# Substitutions in a minibinder against a GCN5-related N-acetyltransferase

A tryptophan in a loop was the most distinctive residue of the binding site on the target, a GCN5-related N-acetyltransferase from Bacillales. It offered a broad aromatic surface in an otherwise largely polar, glutamate-rich site. All structures and binding outcomes described here were computed, and none was measured.

Target sequence: MLRLIKTSVEQKEQILAFLEEWYERDERIVPTSVDRETTDFEAYVNTLRQKELRENIEEGWVPSTTYWLTDGEELLGAANIRHELNESLLKIGGHVGYGVKPSARGRGLATIQLQLALEKVKELGIERALITCNRTNVASRQVILNNGGVADTPYTEEDGTIVERFWIDLKG

Starting 81-residue binder: GLSRQERVSAYAARQYRPRAEEFAKPGHPYSELFQQAADAPDEDPDTVVRRLAPKQHPLISPDRADFLAMAVAVERAERRQ

Co-folded model of the target and the binder:
């Protein structure tokens, strides 16, 4: 059964194995929230868990929760869920940053991961989720559309990168 | 072969060295922030960037801040060698 779990010390070997796959493929880790030093694994866990609490959040940022997609045997993906949007997140990033590890792609898992992540967004009391992707990322765009994304005006970054923005209605 | 730490360091260098070089250029919008964070070697790069960035770049995205922090880490590692 596929499910989302929070970061914990008990997942050390699974998390290290997950990250190692990205190092080996030389791919930039997505979501960026999990791309952190793991030498002190208790500190790694604590850092991610403390970001869930507003009192630990630097001015200008928002609380977030990092989840891992598991089938009960290994970690297949990760998702970072922002508890609210600030002005920056309304343009780039939205409510959920997520990725599936290289070896687990091509199996529809990203669509399932986003679906499960949206359930967590709904639990926060959010009625409409914003999800974004770079225009060139056709696979991510399809994942968003498969979850009911409705296009809004894109945002163009200073370097010309076009960020597509989609809203997903969670009332229902 | 390589230890896990060596693989992580090689990964970080390959992914973030070009960013560090870009941010270090005089006139780059993030050059001042990058330099300030790199000059604070006793403070975790993520922490210092999160503290300073909203004051200088209030619309900075979380992804952009993460890239900056990783670029700072790579820069500090090179200064030590």
């Amino acid at each position: 059964m596929l499910r989302l779990i929070k970061t914990s010390v008990e997942q050390k070997e699974q998390i290290l194995a997950f990250l190692e796959e990205w190092y080996e493929r030389d791919e930039r880790i997505v979501p960026t929230s999990v791309d952190r030093e793991t030498t002190d694994f208790e500190a790694y866990v604590n850092t991610l868990r403390q970001k869930e609490l507003r009192e630990n959040i630097e001015e200008g940022w928002v609380p977030s929760t990092t989840y891992w997609l598991t089938d009960g045997e290994e970690l297949l993906g990760a998702a970072n869920i922002r508890h609210e949007l600030n002005e920056s997140l309304l343009k780039i990033g939205g409510h959920v940053g997520y990725g599936v590890k290289p070896s687990a792609r091509g199996r529809g898992l990203a669509t399932i991961q986003l679906q499960l992540a949206l359930e967590k967004v709904k639990e926060l009391g959010i009625e409409r989720a914003l999800i974004t992707c770079n225009r060139t990322n056709v696979a991510s765009r399809q994942v968003i559309l498969n979850n009911g994304g409705v296009a809004d005006t894109p945002y163009t970054e200073e370097d010309g990168t076009i960020v597509e923005r989609f809203w997903i209605d969670l009332k229902g | 072969g390589l230890s896990r730490q060596e693989r992580v360091s090689a990964y970080a260098a390959r992914q973030y060295r070009p960013r560090a070089e870009e941010f270090a250029k005089p006139g780059h919008p993030y050059s001042e922030l990058f330099q300030q964070a790199a000059d604070a070697p006793d403070e975790d790069p993520d922490t210092v960037v999160r503290r300073l960035a909203p004051k200088q770049h209030p619309l900075i995205s979380p992804d952009r801040a993460d890239f900056l922090a990783m670029a700072v880490a790579v820069e500090r590692a090179e200064r030590r060698q």

Binder helices 3 and 4 and their connecting loop surrounded this tryptophan, W61, while helix 1 lay along target L16, E20 and Y23. Each variant was made from the running best, initially the starting design, and compared with it. All substitutions were in the binder.

## 1. Y11G and D46V

Y11 in helix 1 touched target Y23, R28 and I29, and D46 in helix 3 formed salt bridges with target R36 and K51. Y11G with D46V probably made no difference to predicted binding. V46 still touched R36, and a shifted pose brought binder A12 and Q15 against Y23, perhaps compensating for the missing ring.

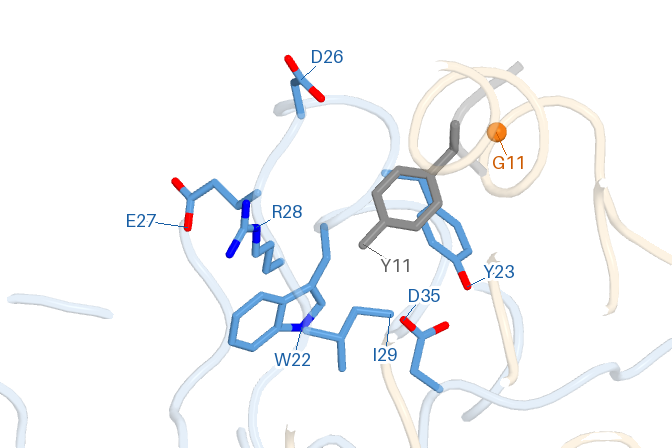
Y11G, with the old side chain gray, the new residue orange, and target Y23, R28 and I29 blue. Dashes in these pictures mark polar contacts in a single prediction; the description keeps to bonds found in a majority of the models.

## 2. Y11S and R50E

Y11 hydrogen-bonded to the target I29 backbone, while R50 in helix 3 lay on target W61, near the like charge of target K51. Upon Y11S and R50E, the complex was predicted to form far less readily. E50 gained salt bridges with target R36 and K51, but the pose shifted and binder R14 and Q15 lost bonds to target D26, which may have outweighed the gain.

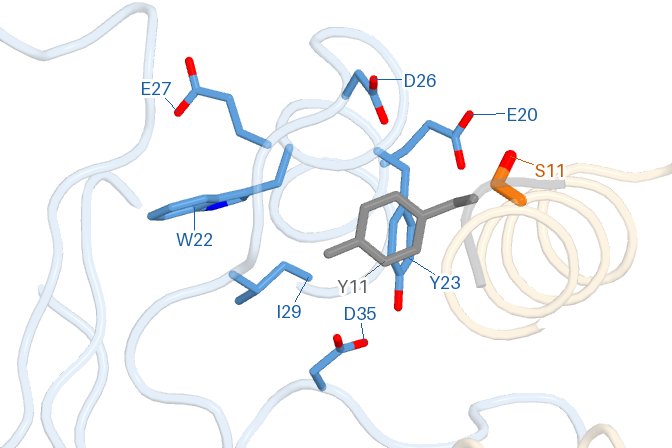
Y11S near target Y23, D26 and I29.

## 3. R7Y and M70R

R7 in helix 1 paired with target E20, and M70 in helix 4 grazed target D35. The modelled grip of the R7Y/M70R variant neither tightened nor loosened. Y7 rested against target Y23 and E24. R70 formed a salt bridge with D35 but approached the positive target R36, so gains and costs plausibly cancelled.

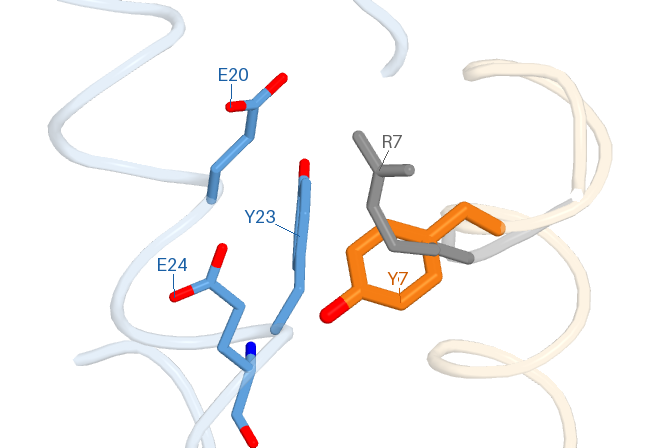
R7Y beside target E20, Y23 and E24.

## 4. R14L, P54T and L59R

R14 in helix 1 paired with target D26, P54 in helix 3 covered target G60 and W61, and loop residue L59 met target E87 and S88. Together, R14L, P54T and L59R were predicted to impair binding severely. No reliable pose emerged, so the cause could not be traced to particular contacts.

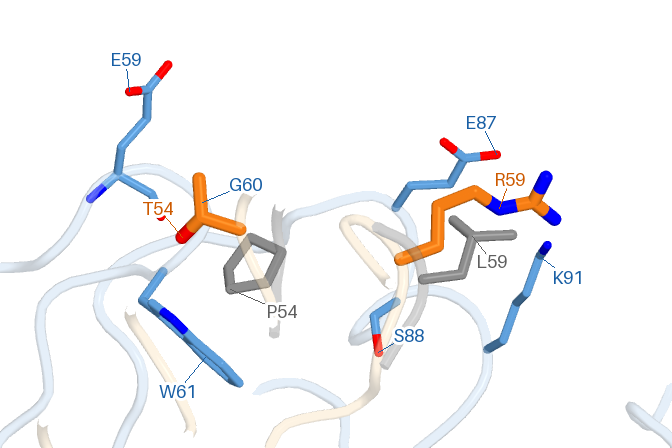
L59R and P54T laid onto the earlier pose, near target G60, W61, E87 and S88.

## 5. Y16E, D46G and R50H

Y16 in helix 1 hydrogen-bonded to target D35, D46 paired with target R36 and K51, and R50 lay on target W61. Upon Y16E, D46G and R50H, the modelled complex formed less readily. H50 kept the W61 contacts, but G46 had no stable partner and E16 placed a negative charge beside D35, suggesting an electrostatic cost.

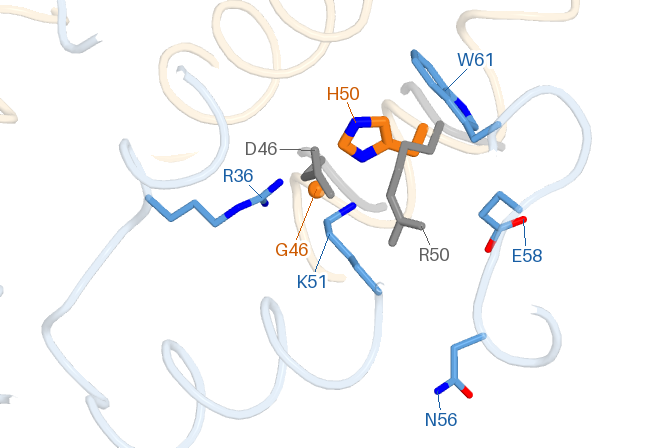
R50H and D46G with target R36, K51 and W61.

## 6. Y16Q and R50L

Y16Q and R50L again replaced residues touching target D35 and W61, respectively. The predicted grip was about the same. Q16 scarcely reached D35, while L50 lay against target E58 and W61. Removing the repulsion with target K51 may have offset the lost hydrogen bond.

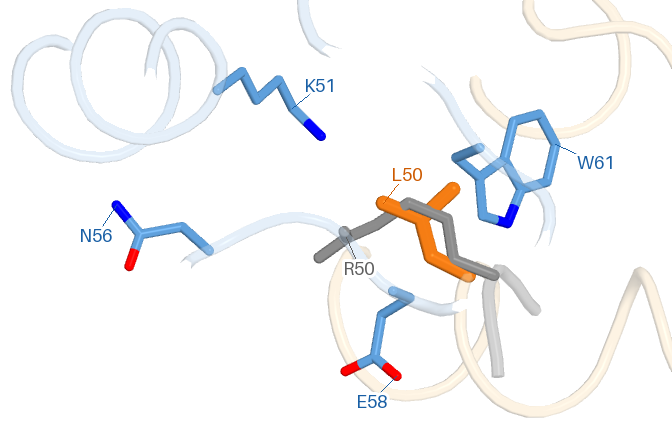
R50L among target K51, E58 and W61.

## 7. Y16M, L59R and A65Y

Y16 bonded to target D35, L59 met target E87 and S88, and A65 in helix 4 touched target W61. Y16M, L59R and A65Y together impaired predicted binding. In a shifted pose, M16 only brushed D35, Y65 stayed on W61, and R59 paired with target E158. That salt bridge may have been a poor exchange for the loop's earlier contacts.

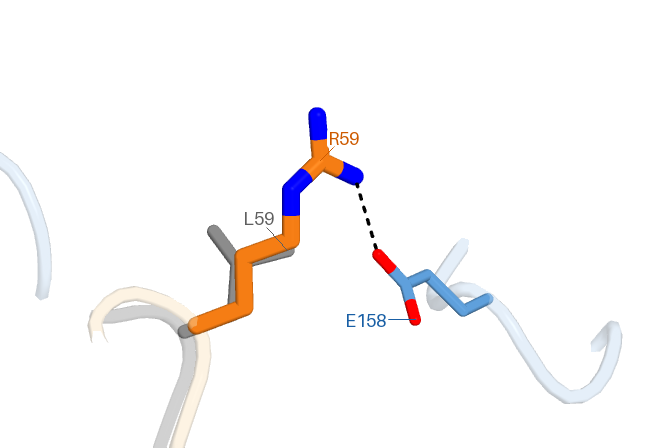
L59R and target E158, with the old binder laid onto the new pose.

## 8. R14Q and D63V

R14 formed a salt bridge with target D26, and D63 in helix 4 hydrogen-bonded to target T32. Upon R14Q and D63V, the complex was expected to form much less readily. The binder could not be placed with confidence, and the loss of either charged side chain might have been responsible.

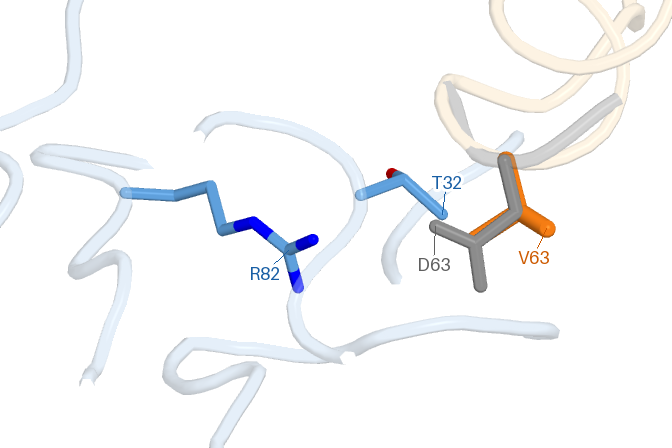
D63V laid onto the earlier pose, beside target T32 and R82.

## 9. R7N, R51N and S61L

R7 paired with target E20, R51 in helix 3 grazed target E58, and binder loop residue S61 contacted target S88 and I92. The computed grip of the R7N/R51N/S61L variant loosened greatly. Its pose was too uncertain for contacts to explain the decline.

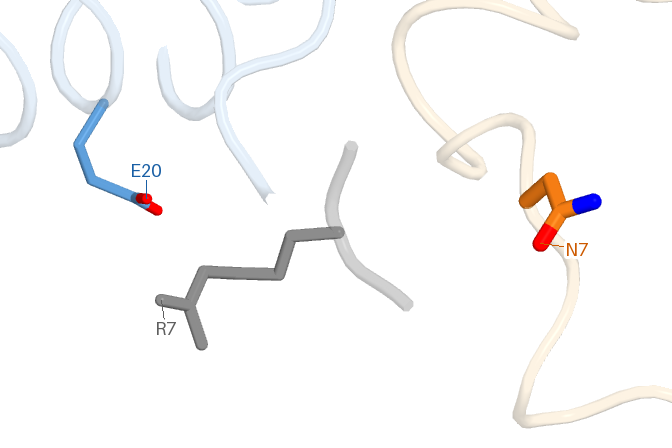
R7N laid onto the earlier pose, near target E20.

## 10. R4N, R7N and D63Q

R4 in helix 1 rested on target L16, R7 paired with target E20, and D63 bonded to target T32. R4N, R7N and D63Q were predicted to impair binding. N4 had no lasting contact, N7 only skimmed target E37 and T39, and Q63 touched T32 without the hydrogen bond. Two neutral asparagines probably suited the acidic target helix less well than arginines.

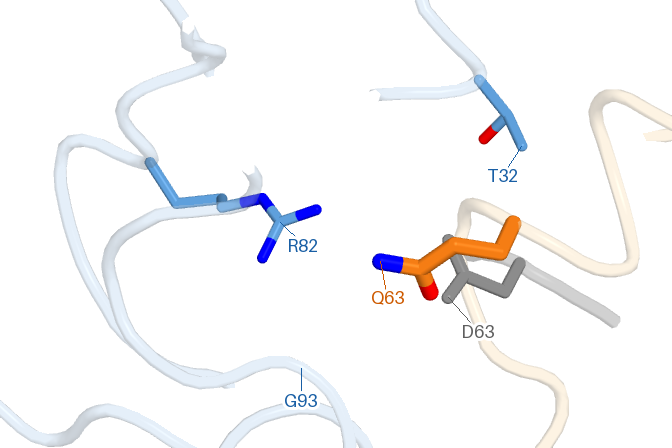
D63Q with target T32, R82 and G93.

## 11. R50N, R51K and D63E

R50 lay on target W61 near target K51, R51 grazed target E58, and D63 bonded to target T32. Upon R50N, R51K and D63E, the complex was predicted to form far more readily, and this variant became the running best.

N50 retained the W61 contacts without the repulsion, binder N50 and K51 both packed against E58, and E63 rested on T32. The pose shifted, pairing binder R4 with target E13. That pairing and the loss of the positive charge at position 50 had also occurred in variants 5 and 6 without benefit. R51K or D63E therefore probably contributed, although no substitution was tested alone.

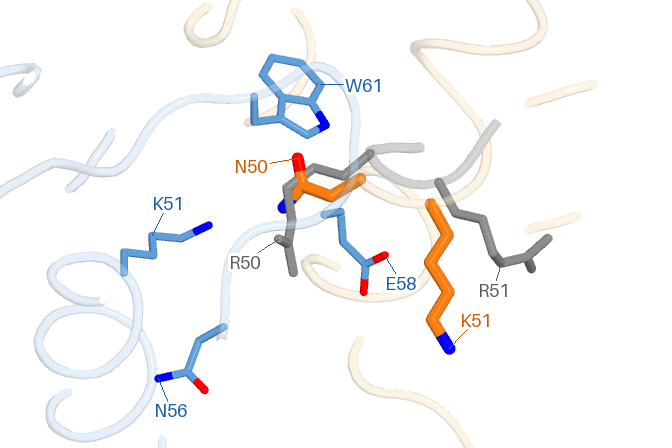
R50N and R51K facing target K51, E58 and W61.

## 12. Y11I and A53P

Y11 now spanned target E20, Y23 and E24, and A53 in helix 3 lightly touched target W61. The modelled grip of the Y11I/A53P variant loosened sharply. I11 reached only Y23, P53 made no stable contact, and binder L59 lost target E87 and S88. Proline may have distorted the helix and the following loop, compounding the reduced packing at position 11.

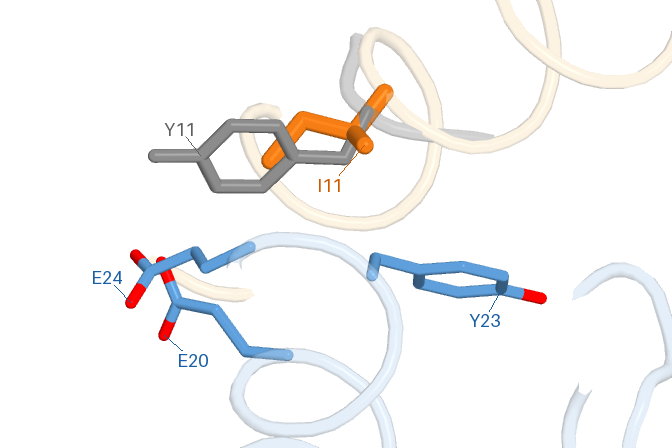
Y11I beside target E20, Y23 and E24.

## 13. Y11R, Q15Y and M70Q

Y11 and Q15 in helix 1 both touched target Y23, while M70 lay against target R36 and E37. Y11R, Q15Y and M70Q probably left predicted binding unchanged. R11 paired with target E20 and E24, Y15 covered Y23 and target D26 to R28, and Q70 hydrogen-bonded to Y23 and target D35. Packing lost at binder V8 and P54 may have offset these gains.

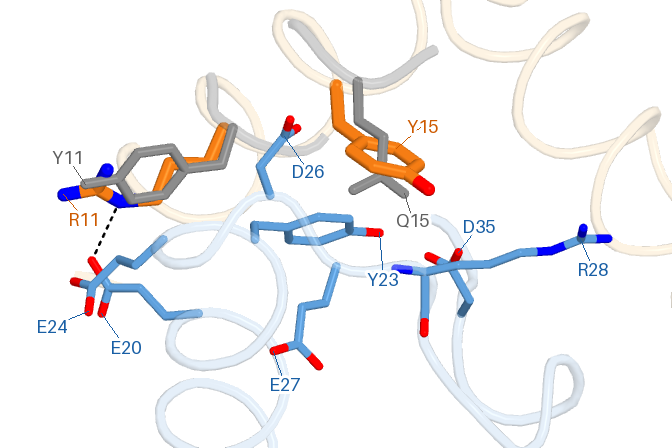
Q15Y and Y11R with target E20, Y23, E24 and R28.

## 14. Y16N and N50Y

Y16 bonded to target D35, and N50 touched target E58 and W61. Upon Y16N and N50Y, the modelled complex formed about as readily. N16 lost D35, whereas Y50 kept the packing and backbone hydrogen bond with W61. The contacts given up were apparently dispensable in this combination.

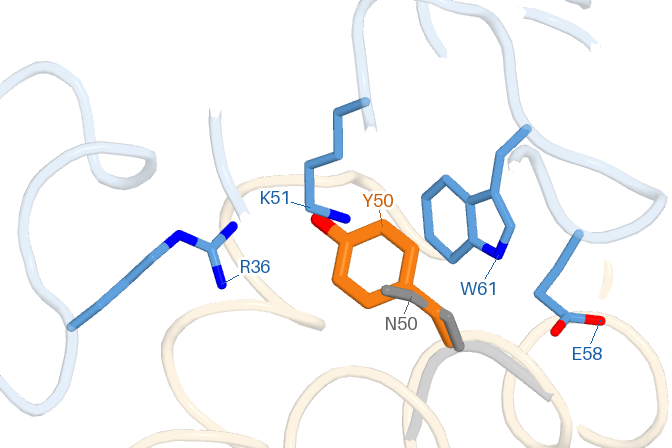
N50Y near target E58 and W61.

## 15. Q15M, D66S and M70S

Q15 bonded to the target E27 backbone. In helix 4, D66 bonded to target T32 and S33 and paired with target R36, which M70 also touched. The predicted grip of the Q15M/D66S/M70S variant loosened greatly. M15 packed without its hydrogen bond, S66 bonded only to the T32 backbone, and S70 hardly reached target D35. Loss of the D66 network was a plausible cause, though it was not isolated.

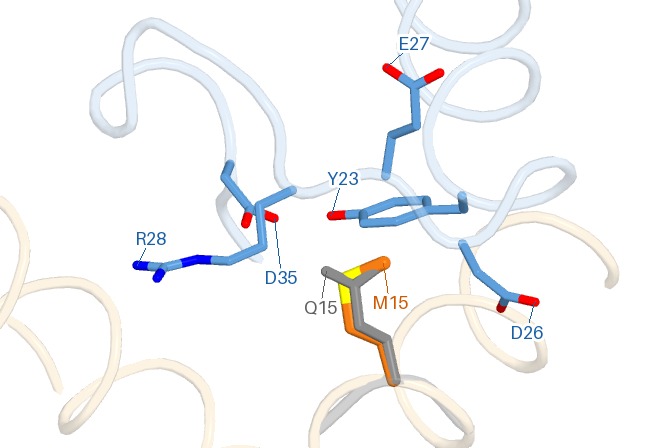
Q15M among target Y23, D26 and E27.

## 16. R19V and F67I

R19 in helix 1 sat near the like charge of target R28, which F67 in helix 4 grazed. R19V with F67I improved predicted binding, and both were carried forward. V19 made only a glancing contact with R28, and I67 packed against target T32. Reduced repulsion, a closer fit or both may have outweighed the lost backbone bond between binder I60 and target S88.

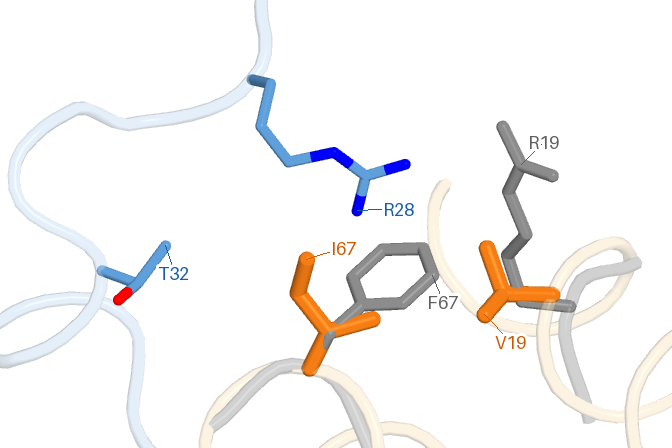
F67I and R19V with target R28 and T32.

## The final design and the target's preferences

Variant 16 was the best overall. It carried R19V, R50N, R51K, D63E and F67I and was predicted to bind far better than the starting design.

Final sequence: GLSRQERVSAYAARQYRPVAEEFAKPGHPYSELFQQAADAPDEDPDTVVNKLAPKQHPLISPERADILAMAVAVERAERRQ

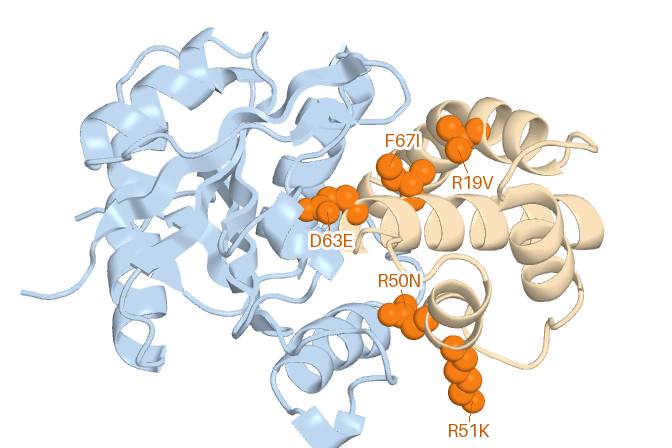
The final complex, with the target pale blue, the binder pale orange, and side chains that differ from the start as orange spheres.

The predictions favored a binder that enclosed target W61 with nonpolar P54, I60, P62 and A65, and kept L59 against target E87 and S88. Binder position 50 bonded to W61 through its backbone and accommodated neutral asparagine, leucine or tyrosine. In the best design, the lysine beside it touched target E58.

On helix 4, the favored combination had acidic E63 and D66 paired with target R82 and R36, respectively, and aliphatic I67 on target T32. On helix 1, it had basic R4 and R7 facing target E13 and E20, with V8, Y11, A12 and Q15 around target Y23, and uncharged V19 near target R28. Results at binder positions 11 and 16 varied with the replacement and its accompanying substitutions.

The predictions disfavored variants that replaced R14, removed the acid at 63 or 66, or introduced asparagine at 7, glutamate at 16 or 50, proline at 53 or arginine at 59. Because every variant combined substitutions, these preferences remained inferences about individual positions.